Designing a nanobody against a LysR family regulator

The target is a bacterial LysR family transcriptional regulator, or possibly one domain of it: MRLRYIELFHAVLSTGSLTGAANLLNISQPAASKALQQAESHLGFPLFSRVRGRLQPTQQALLMRHHIDRIMQEMYDLQRLSANITRPE

The starting nanobody, numbered sequentially along the chain, is: QVQLQESGGGLVQAGGSLRLSCAVSGSVSSIIIMDWYRQAPGKQRELVASLLSNGVTNYADSVKGRFTITRDNAKNTVYLQMNSLKPEDTAVYYCHAFDISYRSRPRGGFYWGQGTQVTVSS

In silico complex, binder last:
């Protein structure tokens, strides 16, 4: 499991689309699509499916949701700590 | 900053209904996900329902067809309508929100309410 897969999963969940996720991560939509396919291949199950034209998380993805959110929160906390350590005086 | 306050929990018999409320205060414009989680004793916290700012909803299979997440923008309140309740639904229910402001500043965040107990008796 790579951190970039977790960030991508969270971005797609947060925005409901690959386009929105790509914008959030400052990458192209084809790059976001490829990264999602790589994440699903690595995991061995789909994280999203299309239902009536909308991207929906799978039940497996929903089971992971709490852990994904905790990882993202810890990343934010680390970034805040890092910024405070290096702040100009 | 965002604060979440749950209400509406209680004791109900199997087959009954409850509606949970989550009042949201503070800046709501950068909140893009509102969720309900639940945690039963001895179990991990699990996602029950999710509502994105674009109107997309997602539900755990265990609650599909029985629970409905909705939003009242005028009241800044998110609801979880819980019908056909089962003893397995007994848990503390938590409101949860994601604020996407981290893209425009070094901070972003996830916010939790304090939880409301739902007990379903057989």
């Amino acid at each position: 499991m790579r951190l970039r897969y977790i960030e991508l999963f969270h971005a797609v969940l947060s925005t409901g689309s690959l386009t929105g996720a790509a914008n959030l991560l400052n990458i192209s939509q084809p790059a976001a699509s490829k990264a999602l396919q790589q994440a699903e291949s690595h995991l061995g199950f789909p994280l999203f499916s299309r239902v009536r034209g909308r991207l929906q998380p799978t039940q497996q993805a929903l089971l992971m949701r709490h852990h994904i959110d905790r990882i993202m929160q810890e990343m934010y906390d680390l970034q805040r700590l890092s910024a405070n350590i290096t702040r100009p005086e | 900053q965002v604060q979440l306050q749950e209400s509406g929990g209680g004791l109900v018999q199997a087959g009954g209904s409850l509606r949970l409320s989550c009042a949201v205060s503070g800046s709501v414009s950068s909140i893009i996900i509102m969720d309900w989680y639940r945690q039963a004793p001895g179990k991990q916290r699990e996602l029950v329902a999710s509502l994105l700012s674009n109107g997309v909803t997602n539900y755990a299979d265990s609650v599909k067809g029985r629970f409905t997440i909705t939003r009242d923008n005028a009241k800044n309140t998110v609801y979880l309508q819980m019908n056909s309740l089962k003893p397995e639904d007994t848990a503390v229910y938590y409101c949860h929100a994601f604020d996407i402001s981290y893209r425009s500043r070094p901070r972003g965040g996830f916010y939790w309410g304090q939880g409301t107990q739902v007990t379903v008796s057989s």

Every structure and change in binding described here is a computational prediction, not an experimental observation.

The first trial, G55→P + G108→W + F110→I, gives a far poorer predicted binder. In the starting nanobody, F110 in the CDR3 loop lies against the target's H10, D69, M72, Q73 and Y76. G108 only grazes Y76, and G55 in CDR2 makes no lasting contact. The variant has no reliable bound structure. Tryptophan may crowd the site, proline may strain CDR2, or isoleucine may fit poorly, but these effects cannot be separated.

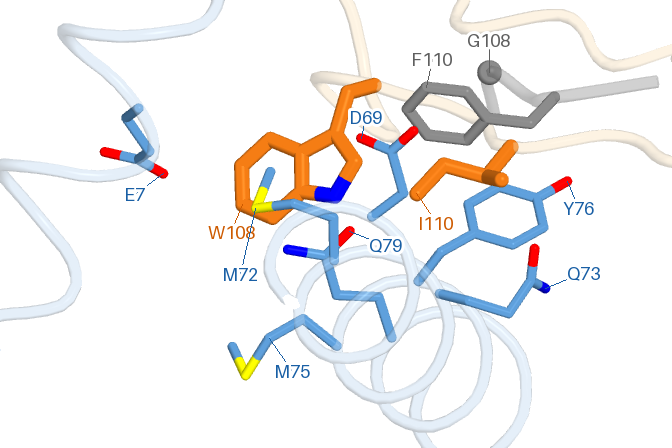
F110→I and G108→W near target D69, M72, Q73 and Y76, with old side chains in gray, new ones in orange and target residues in blue. Each close-up shows one of several predicted models, with close polar atoms joined by dashes; a bond that most other predictions lack is treated as absent in the text.

I100→Y + G108→A, both in CDR3, is predicted to bind more tightly than the starting design. Tyrosine keeps the contact isoleucine has with target L24, while alanine rests against target Y76, plausibly because its methyl group fills a gap beside the ring. The binder's S50 also gains a hydrogen bond to target R65. Either substitution could be responsible, and this design becomes the parent, the best so far and the basis for comparison.

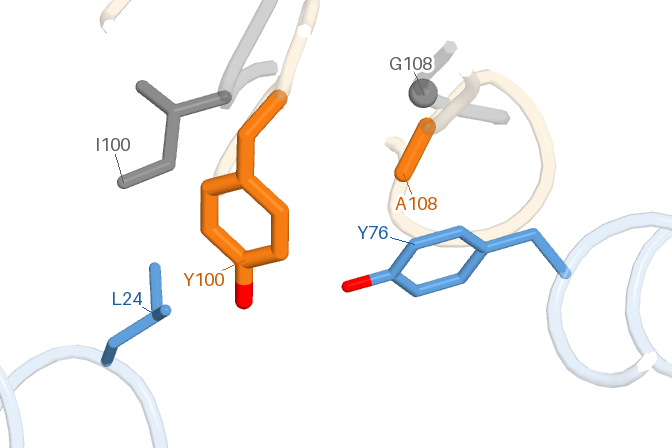
I100→Y and G108→A with target L24 and Y76.

N54→S + Y59→D is expected to hurt badly. In the parent's CDR2, N54 hydrogen bonds to the backbone of target T15, and Y59 uses its own backbone to bond to target Q59. The variant cannot be placed on the target with confidence. Serine may be too short to replace asparagine, and aspartate, though it has the same backbone, may support the local fold less well than tyrosine.

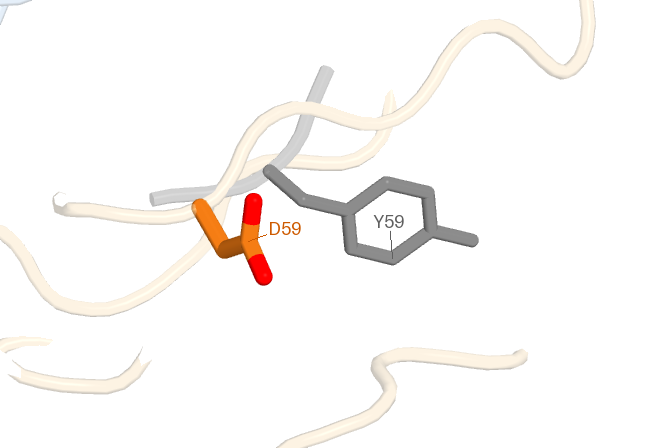
Y59→D, with no target residue near enough to be drawn.

L52→R is computed to be strongly unfavorable. This CDR2 leucine sits against target S14 and T15, and with arginine in its place no convincing complex emerges. A long, charged side chain probably cannot find the room or the compensating partner it needs here.

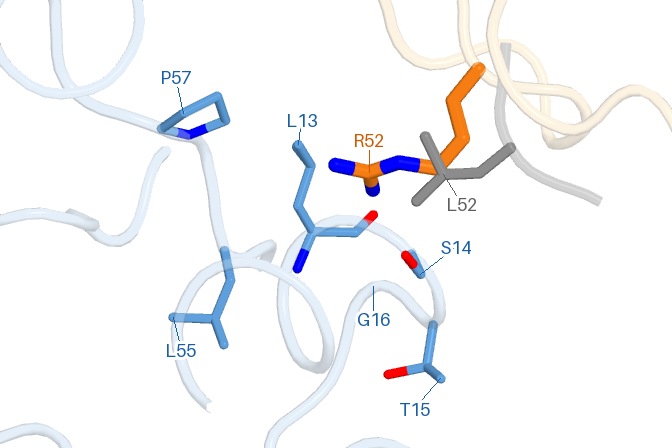
L52→R beside target L13, S14, T15 and P57.

With L52→Y + F110→K, the nanobody is predicted to bind far more weakly, and its position on the target is uncertain. A bulky ring replaces the leucine next to target S14 and T15, while a charged chain replaces the phenylalanine that covers target H10, M72 and their neighbors. Either change could upset the fit.

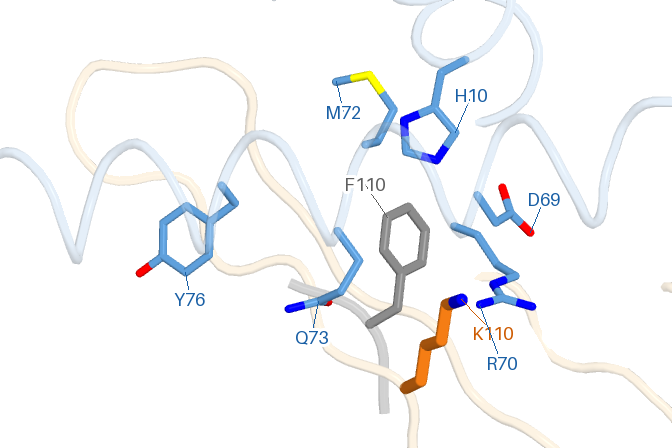
F110→K among target H10, D69, M72, Q73 and Y76.

L52→K + F98→Y + F110→T also makes a much poorer predicted binder. The parent's F98 lies against target H10, S14 and Y76, sharing part of that surface with F110. This trial adds a hydroxyl to one ring, removes the other and puts a charge at position 52. Without a dependable structure for the variant, the loss cannot be assigned to any one of them.

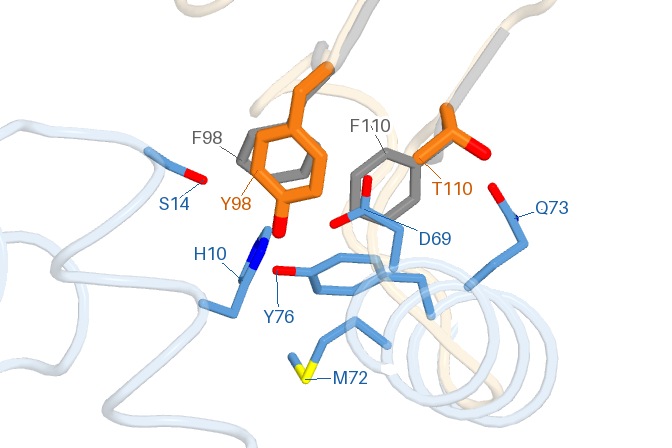
F110→T and F98→Y laid onto the parent's pose, with target H10, S14, D69, M72 and Y76.

S104→G + G109→K + F110→N is computed to be favorable. Where the binder's G109 only skims target Q73 and Y76, K109 forms a salt bridge with target D77. N110 gives up much of phenylalanine's broad contact but keeps its backbone bond to Q73, and adds hydrogen bonds to Q73 and the backbone of target D69. Position 104 has no steady contact before or after.

The nanobody also shifts. Its Y37 trades a hydrogen bond with target D69 for one with the backbone of H66, its L52 reaches L13, its F98 leaves Y76 and meets D69, and its R45 loses H66. Well-matched polar contacts seem able to replace an aromatic ring along this helix, at least in this combination. All three substitutions pass into the new parent.

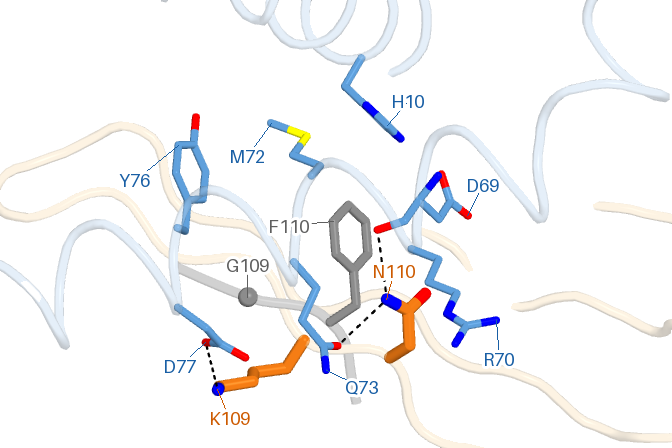
F110→N and G109→K with target D69, Q73, Y76 and D77.

D35→S + Y59→H + R105→M is predicted to bind much more weakly, with no trustworthy complex. The parent's D35, in CDR1, forms a salt bridge with target R65 while lying near the like-charged D69. Its R105 touches target R80, another like charge, and its Y59 backbone bonds to target Q59. The substitutions would ease both repulsions but also remove the salt bridge, which may be the greater cost, although the trial does not isolate it.

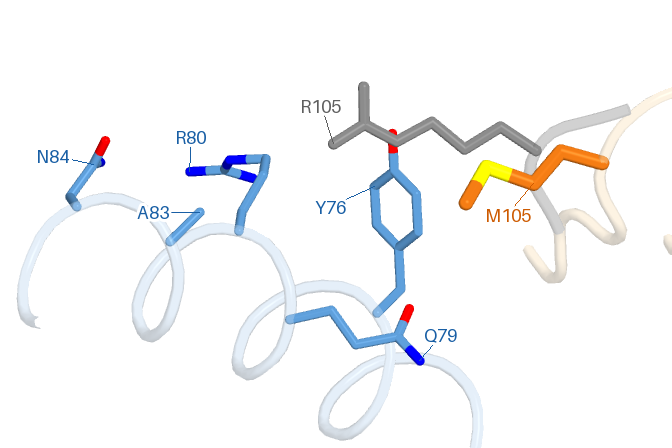
R105→M near target Y76, Q79, R80 and N84.

F98→I is expected to hurt severely. In the current parent, the phenylalanine nestles among target H10, D69 and M72, whereas the variant finds no well-defined placement. Isoleucine is also hydrophobic, so the size and flat shape of the ring probably matter here.

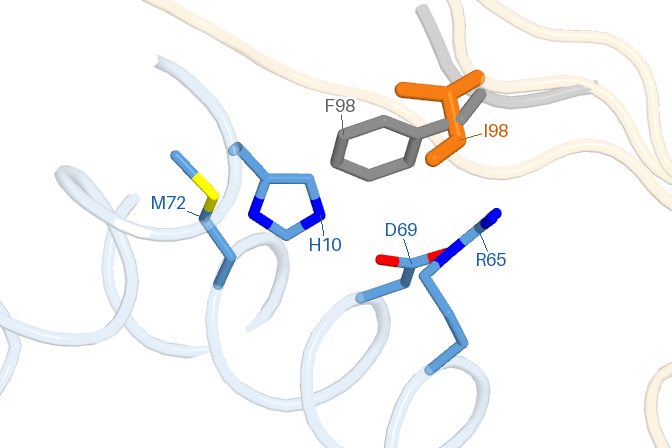
F98→I laid onto the parent's pose, with target H10, R65, D69 and M72.

Y102→W leaves predicted binding about the same. The CDR3 tyrosine touches target A11, L24 and L25, while tryptophan keeps only L24. Its larger ring may make up for the narrower reach, but it brings no clear advantage, and the parent keeps Y102.

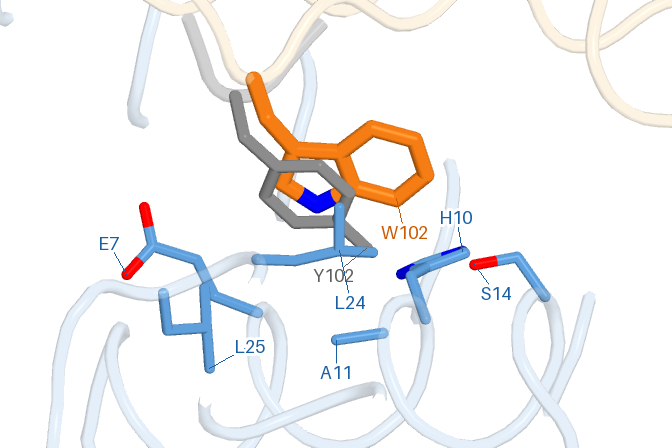
Y102→W beside target A11, L24 and L25.

R107→Y yields a better predicted binder. Both side chains only brush target Y76 and R80, so the direct contacts do not explain the gain. Removing a positive charge near R80 may help, as may a resettling of CDR3. The binder's Y100 gains a hydrogen bond to the backbone of target H10, and its Y102 now reaches target E7 and M72, although Y100 loses target Y76 and N58 loses target L62. The substitution joins the parent.

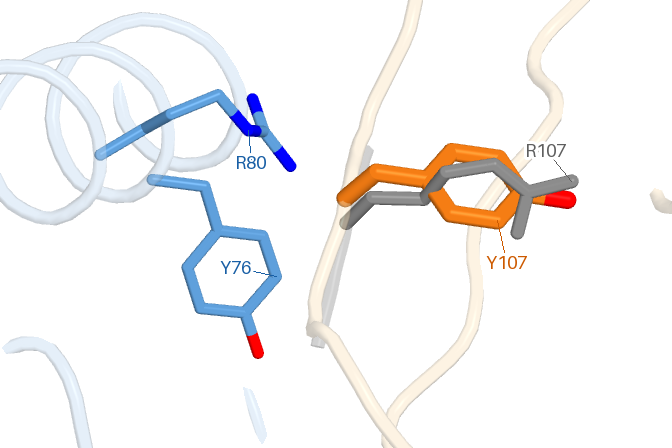
R107→Y with target Y76 and R80.

D99→A is computed to be highly unfavorable. The binder's D99 has no persistent contact with the target, yet without it the complex is no longer reliably modelled. The contacts offer no explanation. One possibility is that the aspartate shapes CDR3 so that its neighbors F98 and Y100 can engage.

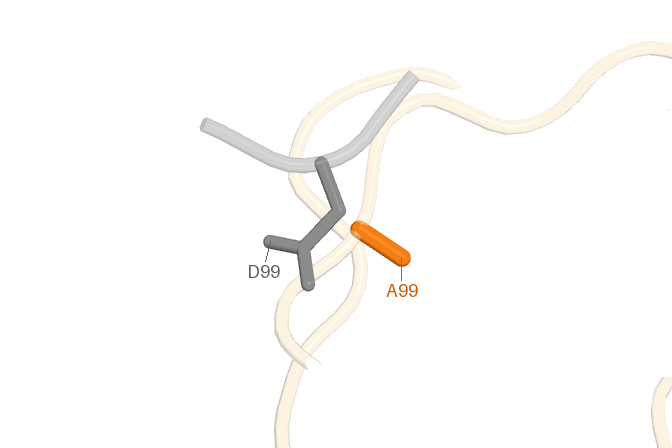
D99→A laid onto the parent's pose, with no target residue close enough to show.

V28→L + N58→A + R103→G is a poorer predicted binder than the parent. Positions 28 and 103 make no regular contact in either design, and A58 keeps asparagine's contact with target P57 while adding L62. Elsewhere, the binder's I31 and S53 pick up target S14, and its V56 picks up Q56. However, Y37 and N54 lose their hydrogen bonds to the target backbone at H66 and S14, and K109 loses its salt bridge with D77. Those polar losses may outweigh the gains.

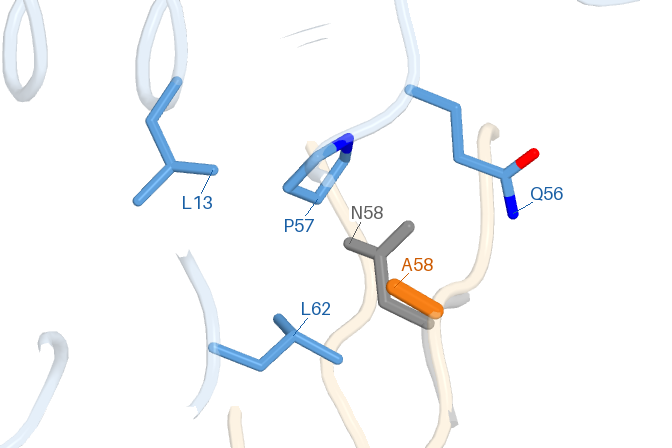
N58→A among target L13, Q56, P57 and L62.

S29→F + L52→Q is predicted to bind far more weakly. The parent's S29 has no stable contact with the target, while its L52 rests on target L13 and S14. The variant gives no credible bound arrangement. Disturbing the leucine's contact is the likelier cause, though this pair alone cannot establish that.

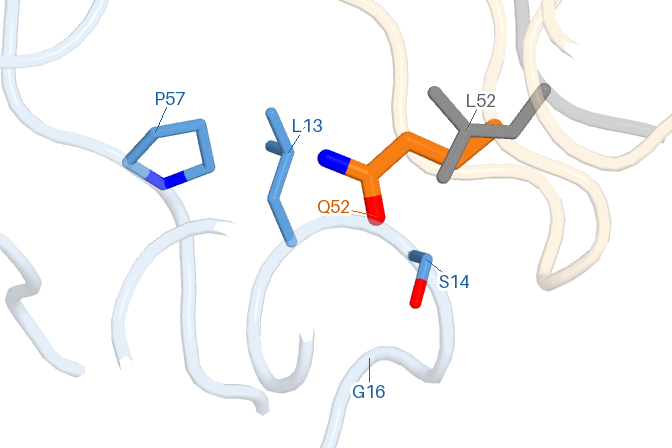
L52→Q near target L13, S14, G16 and P57.

I31→N + I32→N + Y102→R is expected to hurt greatly. In this parent, Y102 hydrogen bonds to the backbone of target E7 and A11 and lies against E7, L25 and M72. Arginine manages only a glancing contact with target L24. Neither CDR1 isoleucine holds a contact, and of their replacements only N31 grazes target S14. Other contacts rearrange, and the binder's Y37 and N54 again lose their bonds to the target backbone. Losing the tyrosine is the most visible damage, but the CDR1 substitutions may contribute.

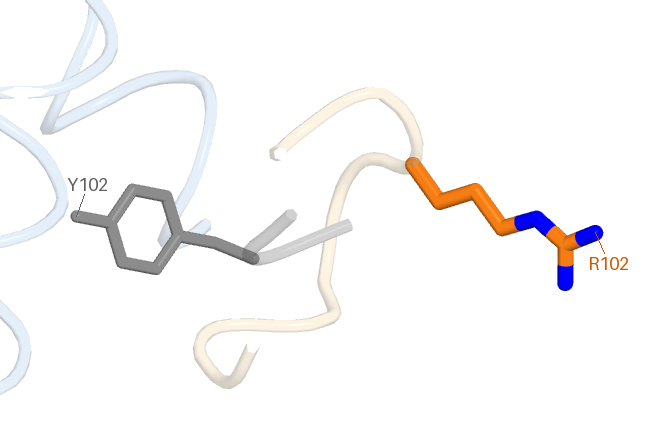
Y102→R with the parent laid onto the new pose and no target residue near enough to appear.

L52→Q + S53→G + R103→G produces a much poorer predicted binder, with no clear placement on the target. Of the replaced residues, only L52 makes steady contact, with target L13 and S14. The glycines could also loosen CDR2 and CDR3, making the loops costlier to hold in a bound shape.

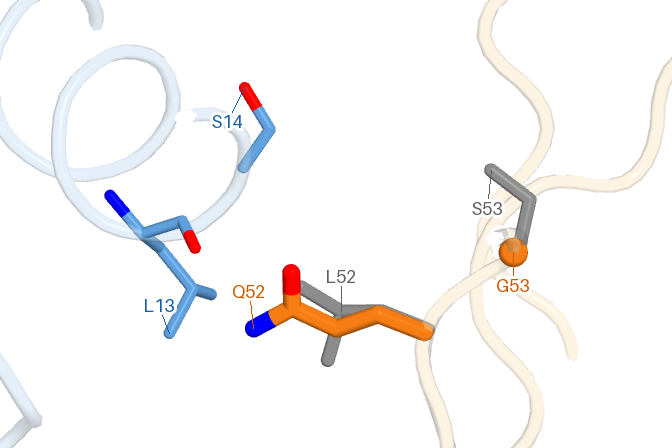
L52→Q and S53→G laid onto the parent's pose, beside target L13 and S14.

S30→K + L52→Q is computed to be very unfavorable, and again the bound structure is uncertain. The binder's S30 has no lasting target contact to lose, so suspicion falls on the glutamine that replaces the leucine beside target L13 and S14.

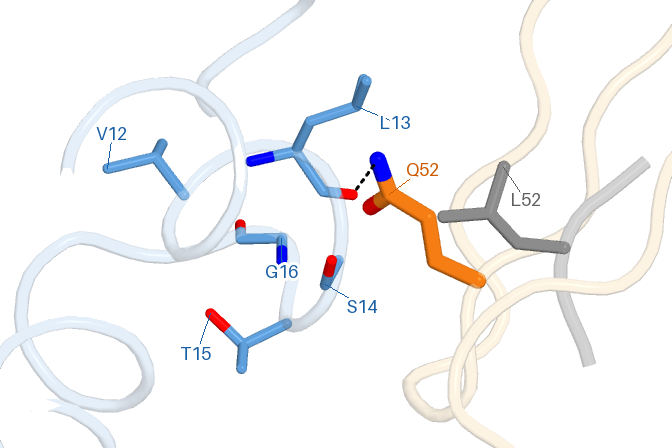
L52→Q with the target stretch from V12 to G16.

L52→Q alone is predicted to bind far more weakly than the parent, with no reliable complex. This substitution is therefore enough to account for the losses in the earlier trials that contain it. Glutamine is close to leucine in size, which suggests that polarity is the problem: an amide pressed against target L13 and S14 may shed water without finding good hydrogen bonds in return.

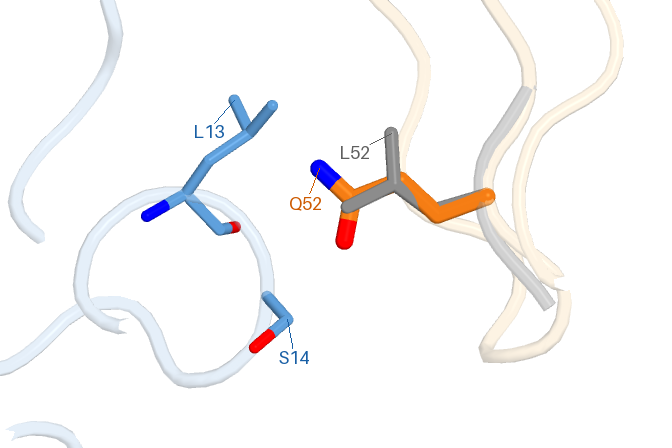
L52→Q laid onto the parent's pose, next to target L13 and S14.

The best design overall is the parent that results from R107→Y, a far better predicted binder than the starting nanobody, with a confidently modelled interface. It carries I100→Y + S104→G + R107→Y + G108→A + G109→K + F110→N, all in CDR3.

Its sequence is: QVQLQESGGGLVQAGGSLRLSCAVSGSVSSIIIMDWYRQAPGKQRELVASLLSNGVTNYADSVKGRFTITRDNAKNTVYLQMNSLKPEDTAVYYCHAFDYSYRGRPYAKNYWGQGTQVTVSS

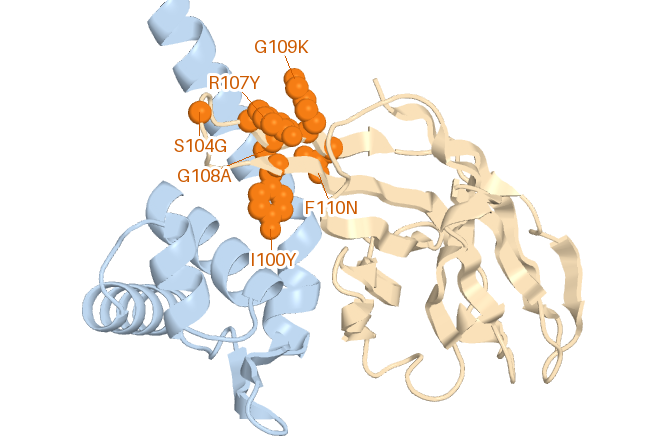
The whole final complex, with the target in pale blue, the binder in pale orange and side chains that differ from the start as orange spheres.

Against this target, the predictions most clearly favor keeping a nonpolar leucine at binder position 52, against target L13 and S14, and a flat phenylalanine at 98, among target H10, D69 and M72. They also favor the binder's D99, despite its lack of direct contact, and tyrosine over arginine at 107.

Other preferences rest mainly on combined substitutions and modelled contacts. Tyrosines at 100 and 102 pair ring contacts with hydrogen bonds to the target backbone at E7, H10 and A11, though tryptophan at 102 is tolerated in an earlier parent. The target helix from D69 to D77 suits a small alanine at 108, a lysine at 109 to pair with D77, and a hydrogen-bonding asparagine at 110. Outside CDR3, the best design keeps an acidic D35 opposite target R65, hydrogen bonds from N54 to target S14 and from Y59 and D61 to target Q59, and framework residues Y37, L47 and W112 against target L62, R65 and H66.

The predictions argue against charged or polar side chains at 52, isoleucine at 98, alanine at 99 and, less certainly, arginine at 102 or any change that gives up the salt bridges to target R65 and D77.